Side-chain swaps in a nanobody modeled against a bAvd-like domain-containing protein

The target was a bAvd-like domain-containing protein from the Parcubacteria group.

Target sequence: MQLPNVVFEFVLKQQDIFFVLFADVKFLPRGEQVLKINYLIKHMINDTHKLSGQFSMDIPIFKKTYDFMREFYVFELDFPKKDRYTLGQRCEFYIVDVLEGVMIAAQTEKSKKLQILEGVSNKLDLLKVFIRLSADLKILSDKRYIVCQNHLQEIGRMLGGWMRSVRE

Starting nanobody, numbered sequentially along the chain: DVQLVESGGGLVQAGGSLGLSCAASGTTISDQSMGWYRQAPGKQREMVATSNSWGYETYADSAKGRFTISRDNAKNTVYLQMNSLKPEDTAVYYCNYRRRRGFGVQRSYWGQGTQVTVSS

Modelled complex:
Amino acid sequence: MQLPNVVFEFVLKQQDIFFVLFADVKFLPRGEQVLKINYLIKHMINDTHKLSGQFSMDIPIFKKTYDFMREFYVFELDFPKKDRYTLGQRCEFYIVDVLEGVMIAAQTEKSKKLQILEGVSNKLDLLKVFIRLSADLKILSDKRYIVCQNHLQEIGRMLGGWMRSVRE
Amino acid sequence: DVQLVESGGGLVQAGGSLGLSCAASGTTISDQSMGWYRQAPGKQREMVATSNSWGYETYADSAKGRFTISRDNAKNTVYLQMNSLKPEDTAVYYCNYRRRRGFGVQRSYWGQGTQVTVSS
């Protein structure tokens, strides 16, 4: 089984585990629901990091996006709780979308790869908008915004290079 | 709220074909995962096929080569085309919708299920 396929099968297995845990979590008091969900997020991030340590380094844009996800998670701990569940969660959604899109593009035949990569580009652009909004609303400090911007610009350059390579 | 409406189940002879559909309402499926699961009497519910928002498809070994999952995002609908049906495919088939909101957090929604019976 290839490492990219293992990542997607792991995510599907985590979804099945999360489905079972969601059924149990629904019957817990709200405070325990939050703790259980945070534990599951932390566990998934740790397991992905562990699996990333086993991944081939032949997908550099995946590594860079994963590094951004890890750093954004740390920055998000300092978001006000309200913003974590709204703006933060929106950013999280797009970060995961970019990771998944990159993995799928890596496994997709050349004739269909550009369409996937263009979709990744659109998701990356949306992520940049929400990161900028976070800075405009003073939720991200100027220093942390620059860190995020540097990550996203690097990911964008890698994506652009990949798309050019596929067009040729 | 999200609702899933399944159709297409029924009785079919072995070797036949059957197409299932699942229309979603209360949400847009284009950026989320959809799937088909089945449960035969006395067995646990099992995955048959899944499709994520990027079009990546996963099939159970028992379905590979015979079943095809597809989606029509404009109709907000997911399909399961089942060919070369066997008596072992007899089960209640469930549509599944998994909504991801953030890191690792998903909520599953299930349809009511549709009976597929394959006679020998």
């Amino acid at each position: 089984m290839q490492l990219p396929n293992v990542v997607f099968e792991f995510v599907l297995k985590q979804q099945d585990i999360f489905f079972v845990l969601f059924a149990d979590v629904k019957f817990l008091p709200r405070g325990e629901q939050v703790l259980k969900i945070n534990y599951l997020i932390k566990h998934m991030i740790n397991d992905t990091h562990k699996l990333s340590g086993q991944f081939s380094m032949d997908i550099p844009i995946f590594k860079k996006t994963y590094d951004f996800m890890r750093e954004f998670y740390v920055f998000e701990l300092d978001f006000p709780k309200k913003d974590r569940y709204t703006l933060g969660q929106r950013c999280e959604f797009y970060i995961v979308d970019v990771l998944e899109g990159v993995m799928i593009a890596a496994q997709t035949e050349k004739s269909k790869k550009l369409q996937i990569l263009e979709g990744v580009s659109n998701k990356l652009d949306l992520l940049k908008v929400f990161i900028r909004l976070s800075a405009d609303l003073k939720i991200l400090s100027d220093k942390r915004y620059i860190v995020c911007q540097n990550h996203l610009q690097e990911i964008g350059r890698m994506l652009g290079g990949w798309m050019r390579s596929v067009r040729e | 709220d999200v609702q899933l409406v399944e159709s297409g189940g029924g009785l079919v002879q072995a070797g036949g074909s059957l197409g299932l559909s699942c229309a979603a309402s209360g949400t847009t499926i284009s950026d989320q995962s959809m799937g088909w699961y089945r449960q035969a009497p006395g067995k646990q519910r099992e995955m048959v096929a899944t499709s994520n928002s990027w079009g990546y498809e996963t099939y159970a070994d028992s379905a590979k080569g015979r079943f095809t999952i597809s989606r029509d995002n404009a109709k907000n609908t997911v399909y399961l085309q089942m060919n070369s049906l066997k008596p072992e495919d007899t089960a209640v088939y469930y549509c599944n919708y998994r909504r991801r909101r953030g890191f690792g957090v998903q909520r599953s929604y299930w349809g009511q299920g549709t009976q597929v019976t394959v006679s020998s």

All structures and binding outcomes described here were computed, and none has been checked by experiment.

1. With F103L in CDR3, the nanobody was predicted to bind more weakly than the starting baseline. Its F103 had lain against the target's helical residues M69, F72, Y73, I95 and V96, and had made a backbone hydrogen bond to target E92. The variant could not be placed reliably. Leucine is hydrophobic but smaller than phenylalanine, and may have filled this partly aromatic patch less well. F103 was retained.

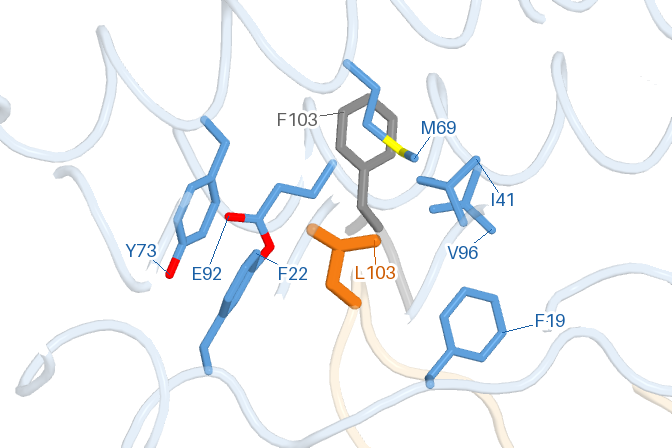
The F103L swap near target M69, Y73, E92 and V96, with the old side chain gray, the new one orange and target residues blue. Each close-up shows one of several predicted models, with close polar atoms joined by dashes; the text goes by what most predictions agree on, which may be fewer bonds.

2. G104Y, at the next CDR3 position, was favored by the calculation and became the baseline. The glycine had made no lasting contact, whereas the tyrosine hydrogen-bonded to target Q89 in a shifted pose. A large side chain may have offered extra surface or steadied the loop. The bond itself did not persist in later models, so it was an uncertain explanation.

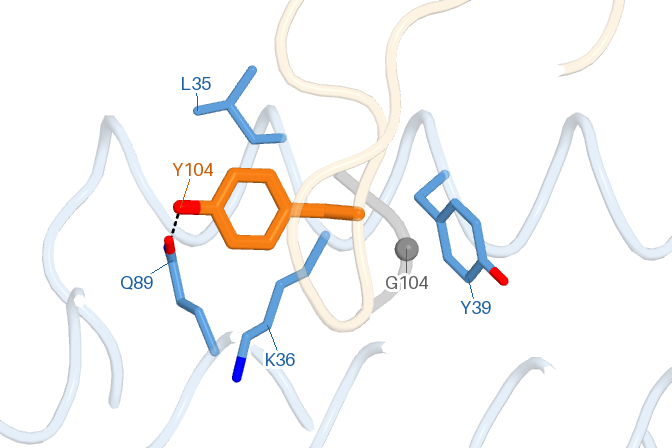
G104Y with target L35, K36, Y39 and Q89, the old binder laid onto the new pose.

3. Predicted affinity fell sharply with D31N/R98Y/R100I, which was discarded. In the baseline, the binder's D31 in CDR1 touched target F93, and its R98 in CDR3 had no stable partner. Binder R100 lay along target F93 and V96, hydrogen-bonded to the F93 backbone and formed a salt bridge with D97. No dependable pose emerged for the variant. Isoleucine cannot supply arginine's polar interactions, making R100I a plausible cause, although the swaps were not separated.

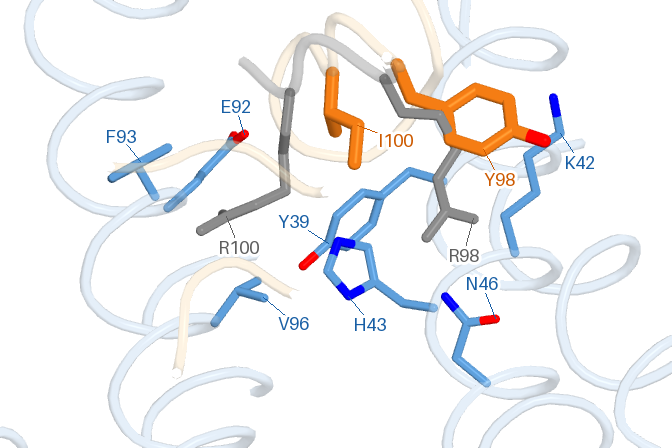
R100I and R98Y near target N46, F93 and V96, the variant laid onto the earlier design's pose.

4. W54Y in CDR2 was expected to enhance affinity and was carried forward. Like the tryptophan, the tyrosine hydrogen-bonded to the backbone of target D97 and covered target G101, I116, G119 and V120. It gave up contact with target E100, I104 and K123, but the pose shifted and binder N52 gained a hydrogen bond to E100. Glycines leave room on a helix surface for a flat ring, and the smaller ring may have let the loop settle more closely.

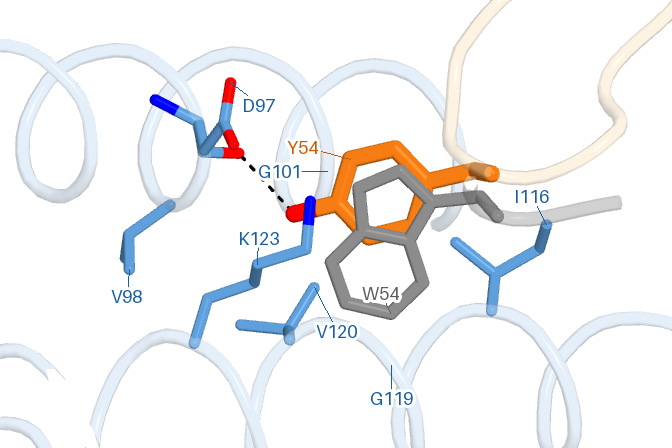
W54Y among target D97, G101, I116, G119, V120 and K123.

5. The calculation strongly disfavored T50P/N52I/F103Y, and the baseline stood. In the binder's CDR2, T50 had been free of steady contacts and N52 had bonded to target E100, while F103 in CDR3 had occupied the patch around target M69, Y73 and V96. The variant's placement was uncertain. Proline could have distorted the backbone, isoleucine removed a hydrogen-bonding group, and tyrosine brought a hydroxyl to a largely nonpolar site. Any of these might have contributed.

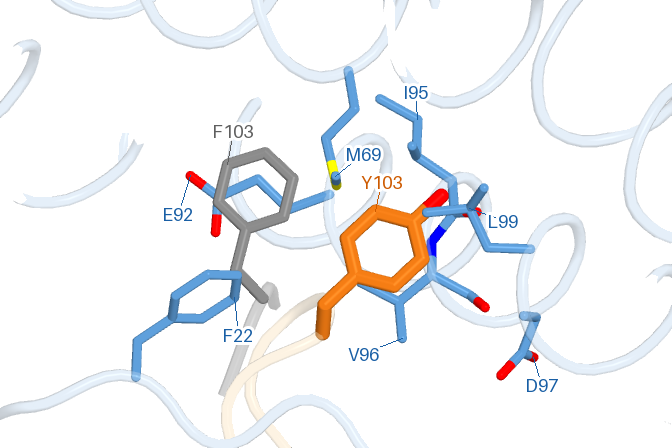
F103Y near target F22, M69, I95 and V96, the variant laid onto the earlier design's pose.

6. R100K/G102M/Y104F, all in CDR3, made predicted binding much weaker and was not kept. Binder R100 had engaged target F93, V96 and D97, binder G102 had only grazed target Q89, E92, F93 and V96, and binder Y104 had by then rested against target F22. Modeling gave no trustworthy arrangement for the variant. Lysine preserves charge but offers fewer hydrogen-bonding directions than arginine, and methionine may have crowded the space beside the helix. Neither possibility was tested alone.

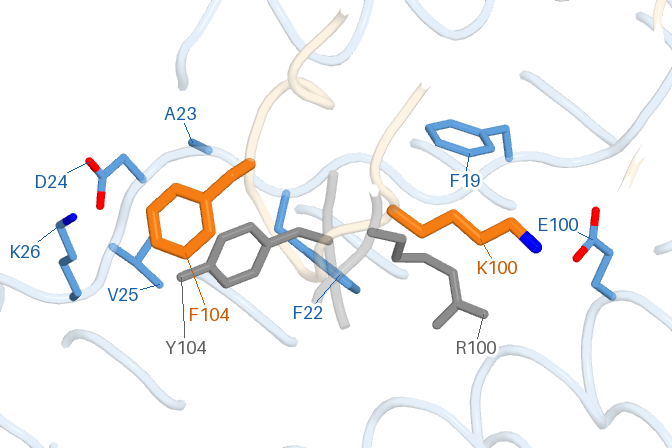
Y104F and R100K with target F19, F22 and E100, the variant laid onto the earlier design's pose.

7. S108T in CDR3 left predicted affinity essentially unchanged, so the baseline kept its serine. Neither side chain made a consistent contact with the target, although binder Y104 picked up one with target F19. An added methyl group apparently mattered little at a position that was not engaged in this pose.

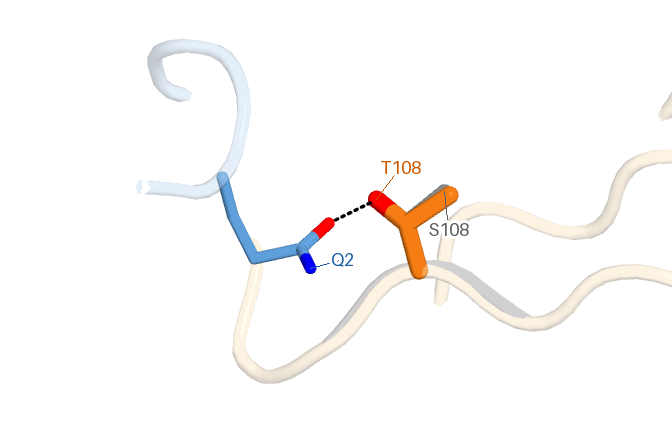
S108T and target Q2, the old binder laid onto the new pose.

8. The CDR2 variant Y56K was predicted to bind more weakly and was set aside. Both tyrosine and lysine touched target I104, though the pose moved. The preserved contact did not explain the loss, but a flexible, charged chain may cover an isoleucine less effectively than a ring does.

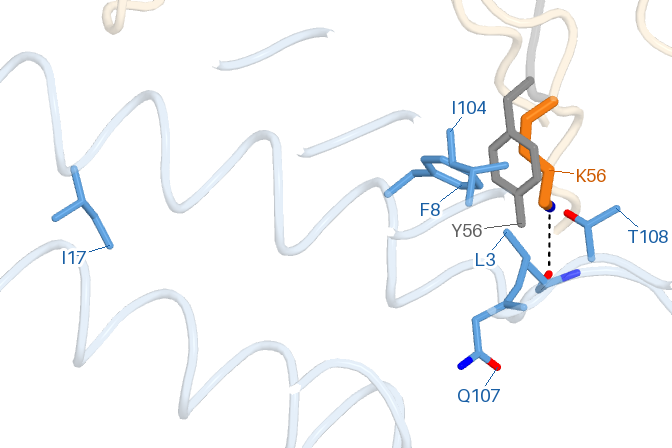
Y56K near target I104, Q107 and T108.

9. Predicted affinity rose greatly with N96R/Y104F/S108T, and this CDR3 variant became the baseline. In a shifted pose, binder position 96, previously without a steady partner, formed a salt bridge with target D47. Binder F104 lay against target L40, H43 and M44, whereas the tyrosine had touched F22. Binder T108 paired backbone to backbone with target strand residue V7 and hydrogen-bonded to E9. Binder S33 and R98 also reached target N46, although framework K64 approached the like-charged target K50. Charge pairing, nonpolar burial and strand pairing could all have helped. Since S108T alone had been neutral and Y104F had appeared in a disfavored combination, the gain could be credited only to the set.

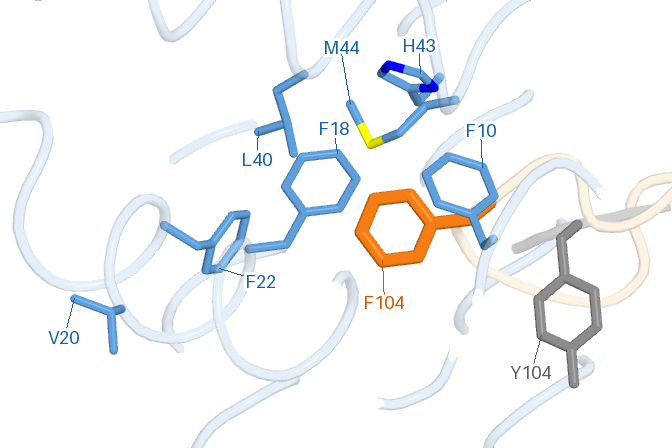
Y104F near target F22, L40, H43 and M44.

10. T50D/G102Y/F104M was expected to reduce affinity greatly and was dropped. Binder T50 in CDR2 had lacked a stable contact, while in CDR3 G102 had skimmed the target helix from Q89 to V96 and F104 had covered target L40, H43 and M44. The variant found no reliable pose. As in round 6, a bulky residue had replaced a glycine close to that helix, suggesting crowding, but the new charge or the loss of the ring at 104 could also have been responsible.

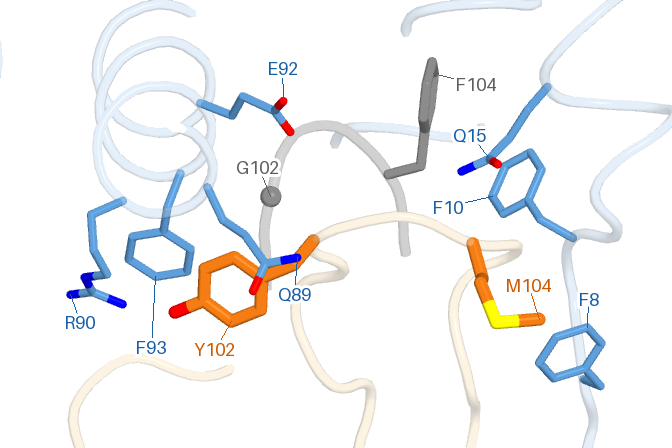
F104M and G102Y with target Q89, E92 and F93, the variant laid onto the earlier design's pose.

11. Predicted binding was far weaker with N52L in CDR2, and asparagine was retained. Its hydrogen bond to target E100 disappeared, and leucine found no lasting partner. As the pose shifted, binder S53 switched from target K123 to E100, binder D31 left target F93, and binder R100 lost its bond to the target M44 backbone. Binder F103 gained contact with target I95, evidently without compensating. The small amide thus seemed to help position the wider interface.

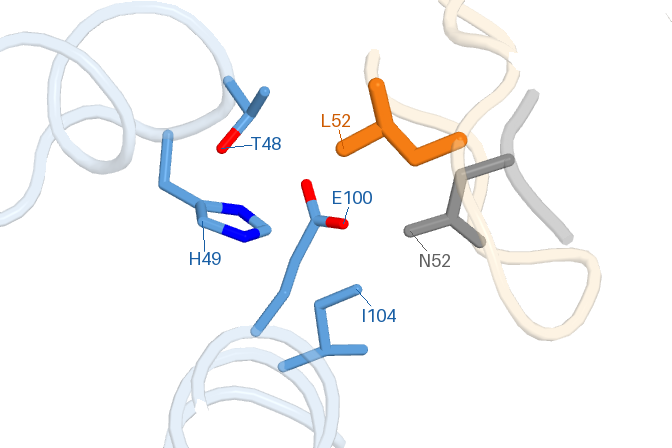
N52L near target T48, H49, E100 and I104.

12. Y54L in CDR2 was strongly disfavored by the calculation, leaving the baseline intact. The tyrosine had bonded to the target D97 backbone and spread across target G101, I116, G119, V120 and K123, whereas the leucine variant could not be positioned with confidence. Tryptophan and tyrosine both offer a flat ring and a hydrogen-bond donor. Leucine has neither, which probably accounted for the loss.

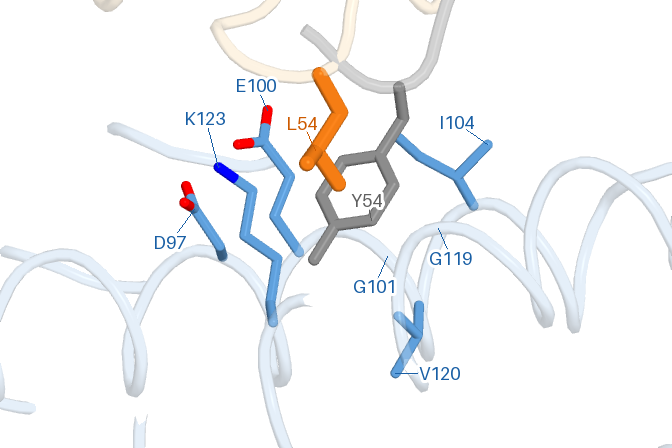
Y54L among target D97, G101, G119, V120 and K123.

13. The S53Q/R96I/R101T variant was predicted to bind much more weakly and was not adopted. In the binder's CDR2, Q53 bonded to target D97 and E100 in place of serine's bond to K123. In CDR3, I96 lost the salt bridge to target D47, and T101 only brushed target Q89, against which the arginine had rested. The pose moved, bringing new salt bridges from binder D31 to target K123 and binder R100 to target E100, but breaking the bond from binder N52 to E100. New polar contacts apparently did not offset the losses, and no single swap could be blamed.

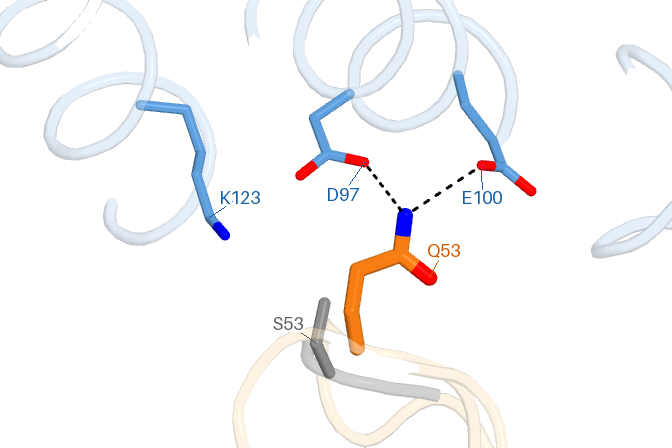
S53Q with target D97, E100 and K123.

14. R98I in CDR3 lowered predicted affinity steeply, so the arginine stayed. Although unengaged in round 3, it had since come to form a salt bridge with target E9 and to lie against and hydrogen-bond to target N46. The variant yielded no convincing complex. A short, nonpolar side chain presumably could not link these polar loop residues.

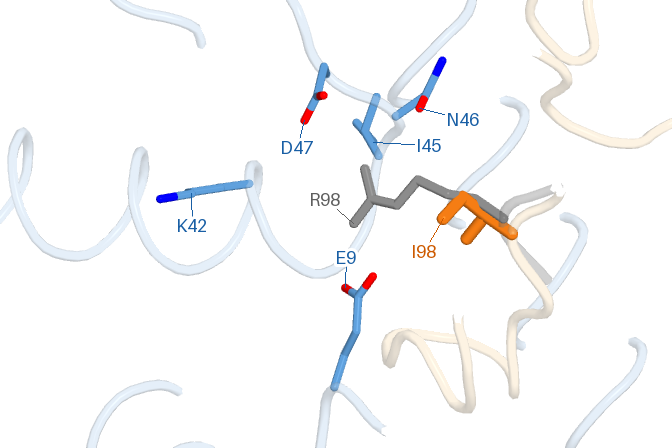
R98I near target E9, N46 and D47, the variant laid onto the earlier design's pose.

15. With S53L in CDR2, predicted binding was far weaker, and the swap was rejected. Serine's hydrogen bond to target K123 gave way to leucine resting against target D97. Binder R100 gained a salt bridge to target E100 but lost its bond to the F93 backbone, and binder D31 also left F93, among other rearrangements. Together with the glutamine of round 13, this suggested that a small polar residue best suited this charged site.

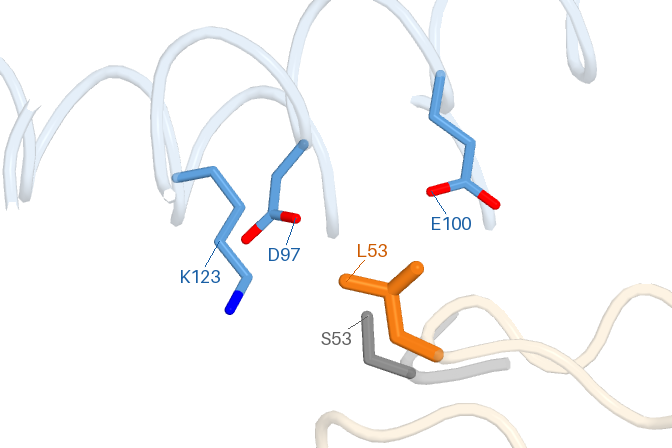
S53L with target D97, E100 and K123.

16. S33Q in CDR1 was expected to reduce affinity and was not carried forward. Serine had touched target N46, whereas glutamine hydrogen-bonded to target T48. Binder R100 lost its bond to the target M44 backbone, and binder F104 left target H43 and M44 while gaining Y73. The longer side chain may have gained its bond at the cost of displacing CDR3.

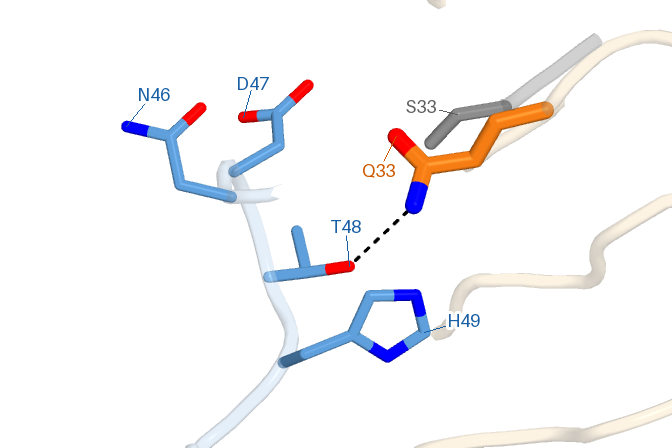
S33Q beside target N46, D47, T48 and H49.

The best design was that of round 9, which differed from the start by W54Y/N96R/G104F/S108T. It was predicted to bind far more tightly than the starting nanobody, with a confidently modeled interface.

Final sequence: DVQLVESGGGLVQAGGSLGLSCAASGTTISDQSMGWYRQAPGKQREMVATSNSYGYETYADSAKGRFTISRDNAKNTVYLQMNSLKPEDTAVYYCRYRRRRGFFVQRTYWGQGTQVTVSS

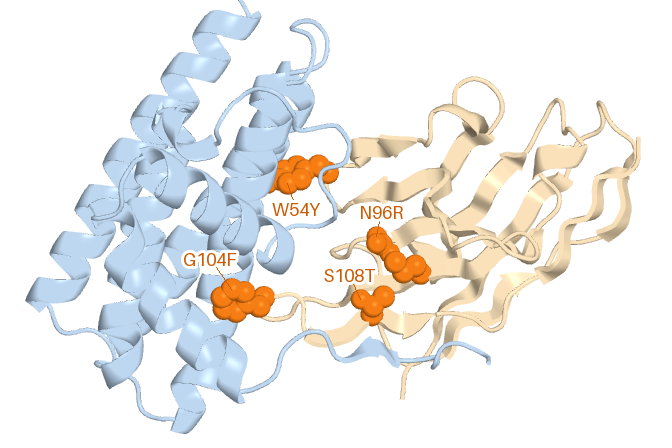
The whole final complex, with the target pale blue, the binder pale orange and side chains that differ from the start as orange spheres.

For this target, the predictions favored aromatic binder residues on the helical surfaces: Y54 over target G101, G119 and V120, Y56 against I104, F103 against M69, Y73 and V96, and F104 against L40, H43 and M44. They favored binder arginines facing acidic residues, with R98 at target E9, R96 at D47 and R100 at D97, though only R98 was tested alone. Small polar side chains suited binder N52 and S53, which bonded to target E100 and K123, and serine was preferred to glutamine at binder position 33. In the favored pose, binder T108 and framework W110 also made backbone bonds to target V7 and N5. The calculations argued against exchanging rings at 54, 56 or 103 for nonaromatic chains, placing aliphatic residues at 52, 53 or 98, and, less certainly, enlarging binder G102. A new contact was not enough to raise predicted affinity when it came at the expense of established ones.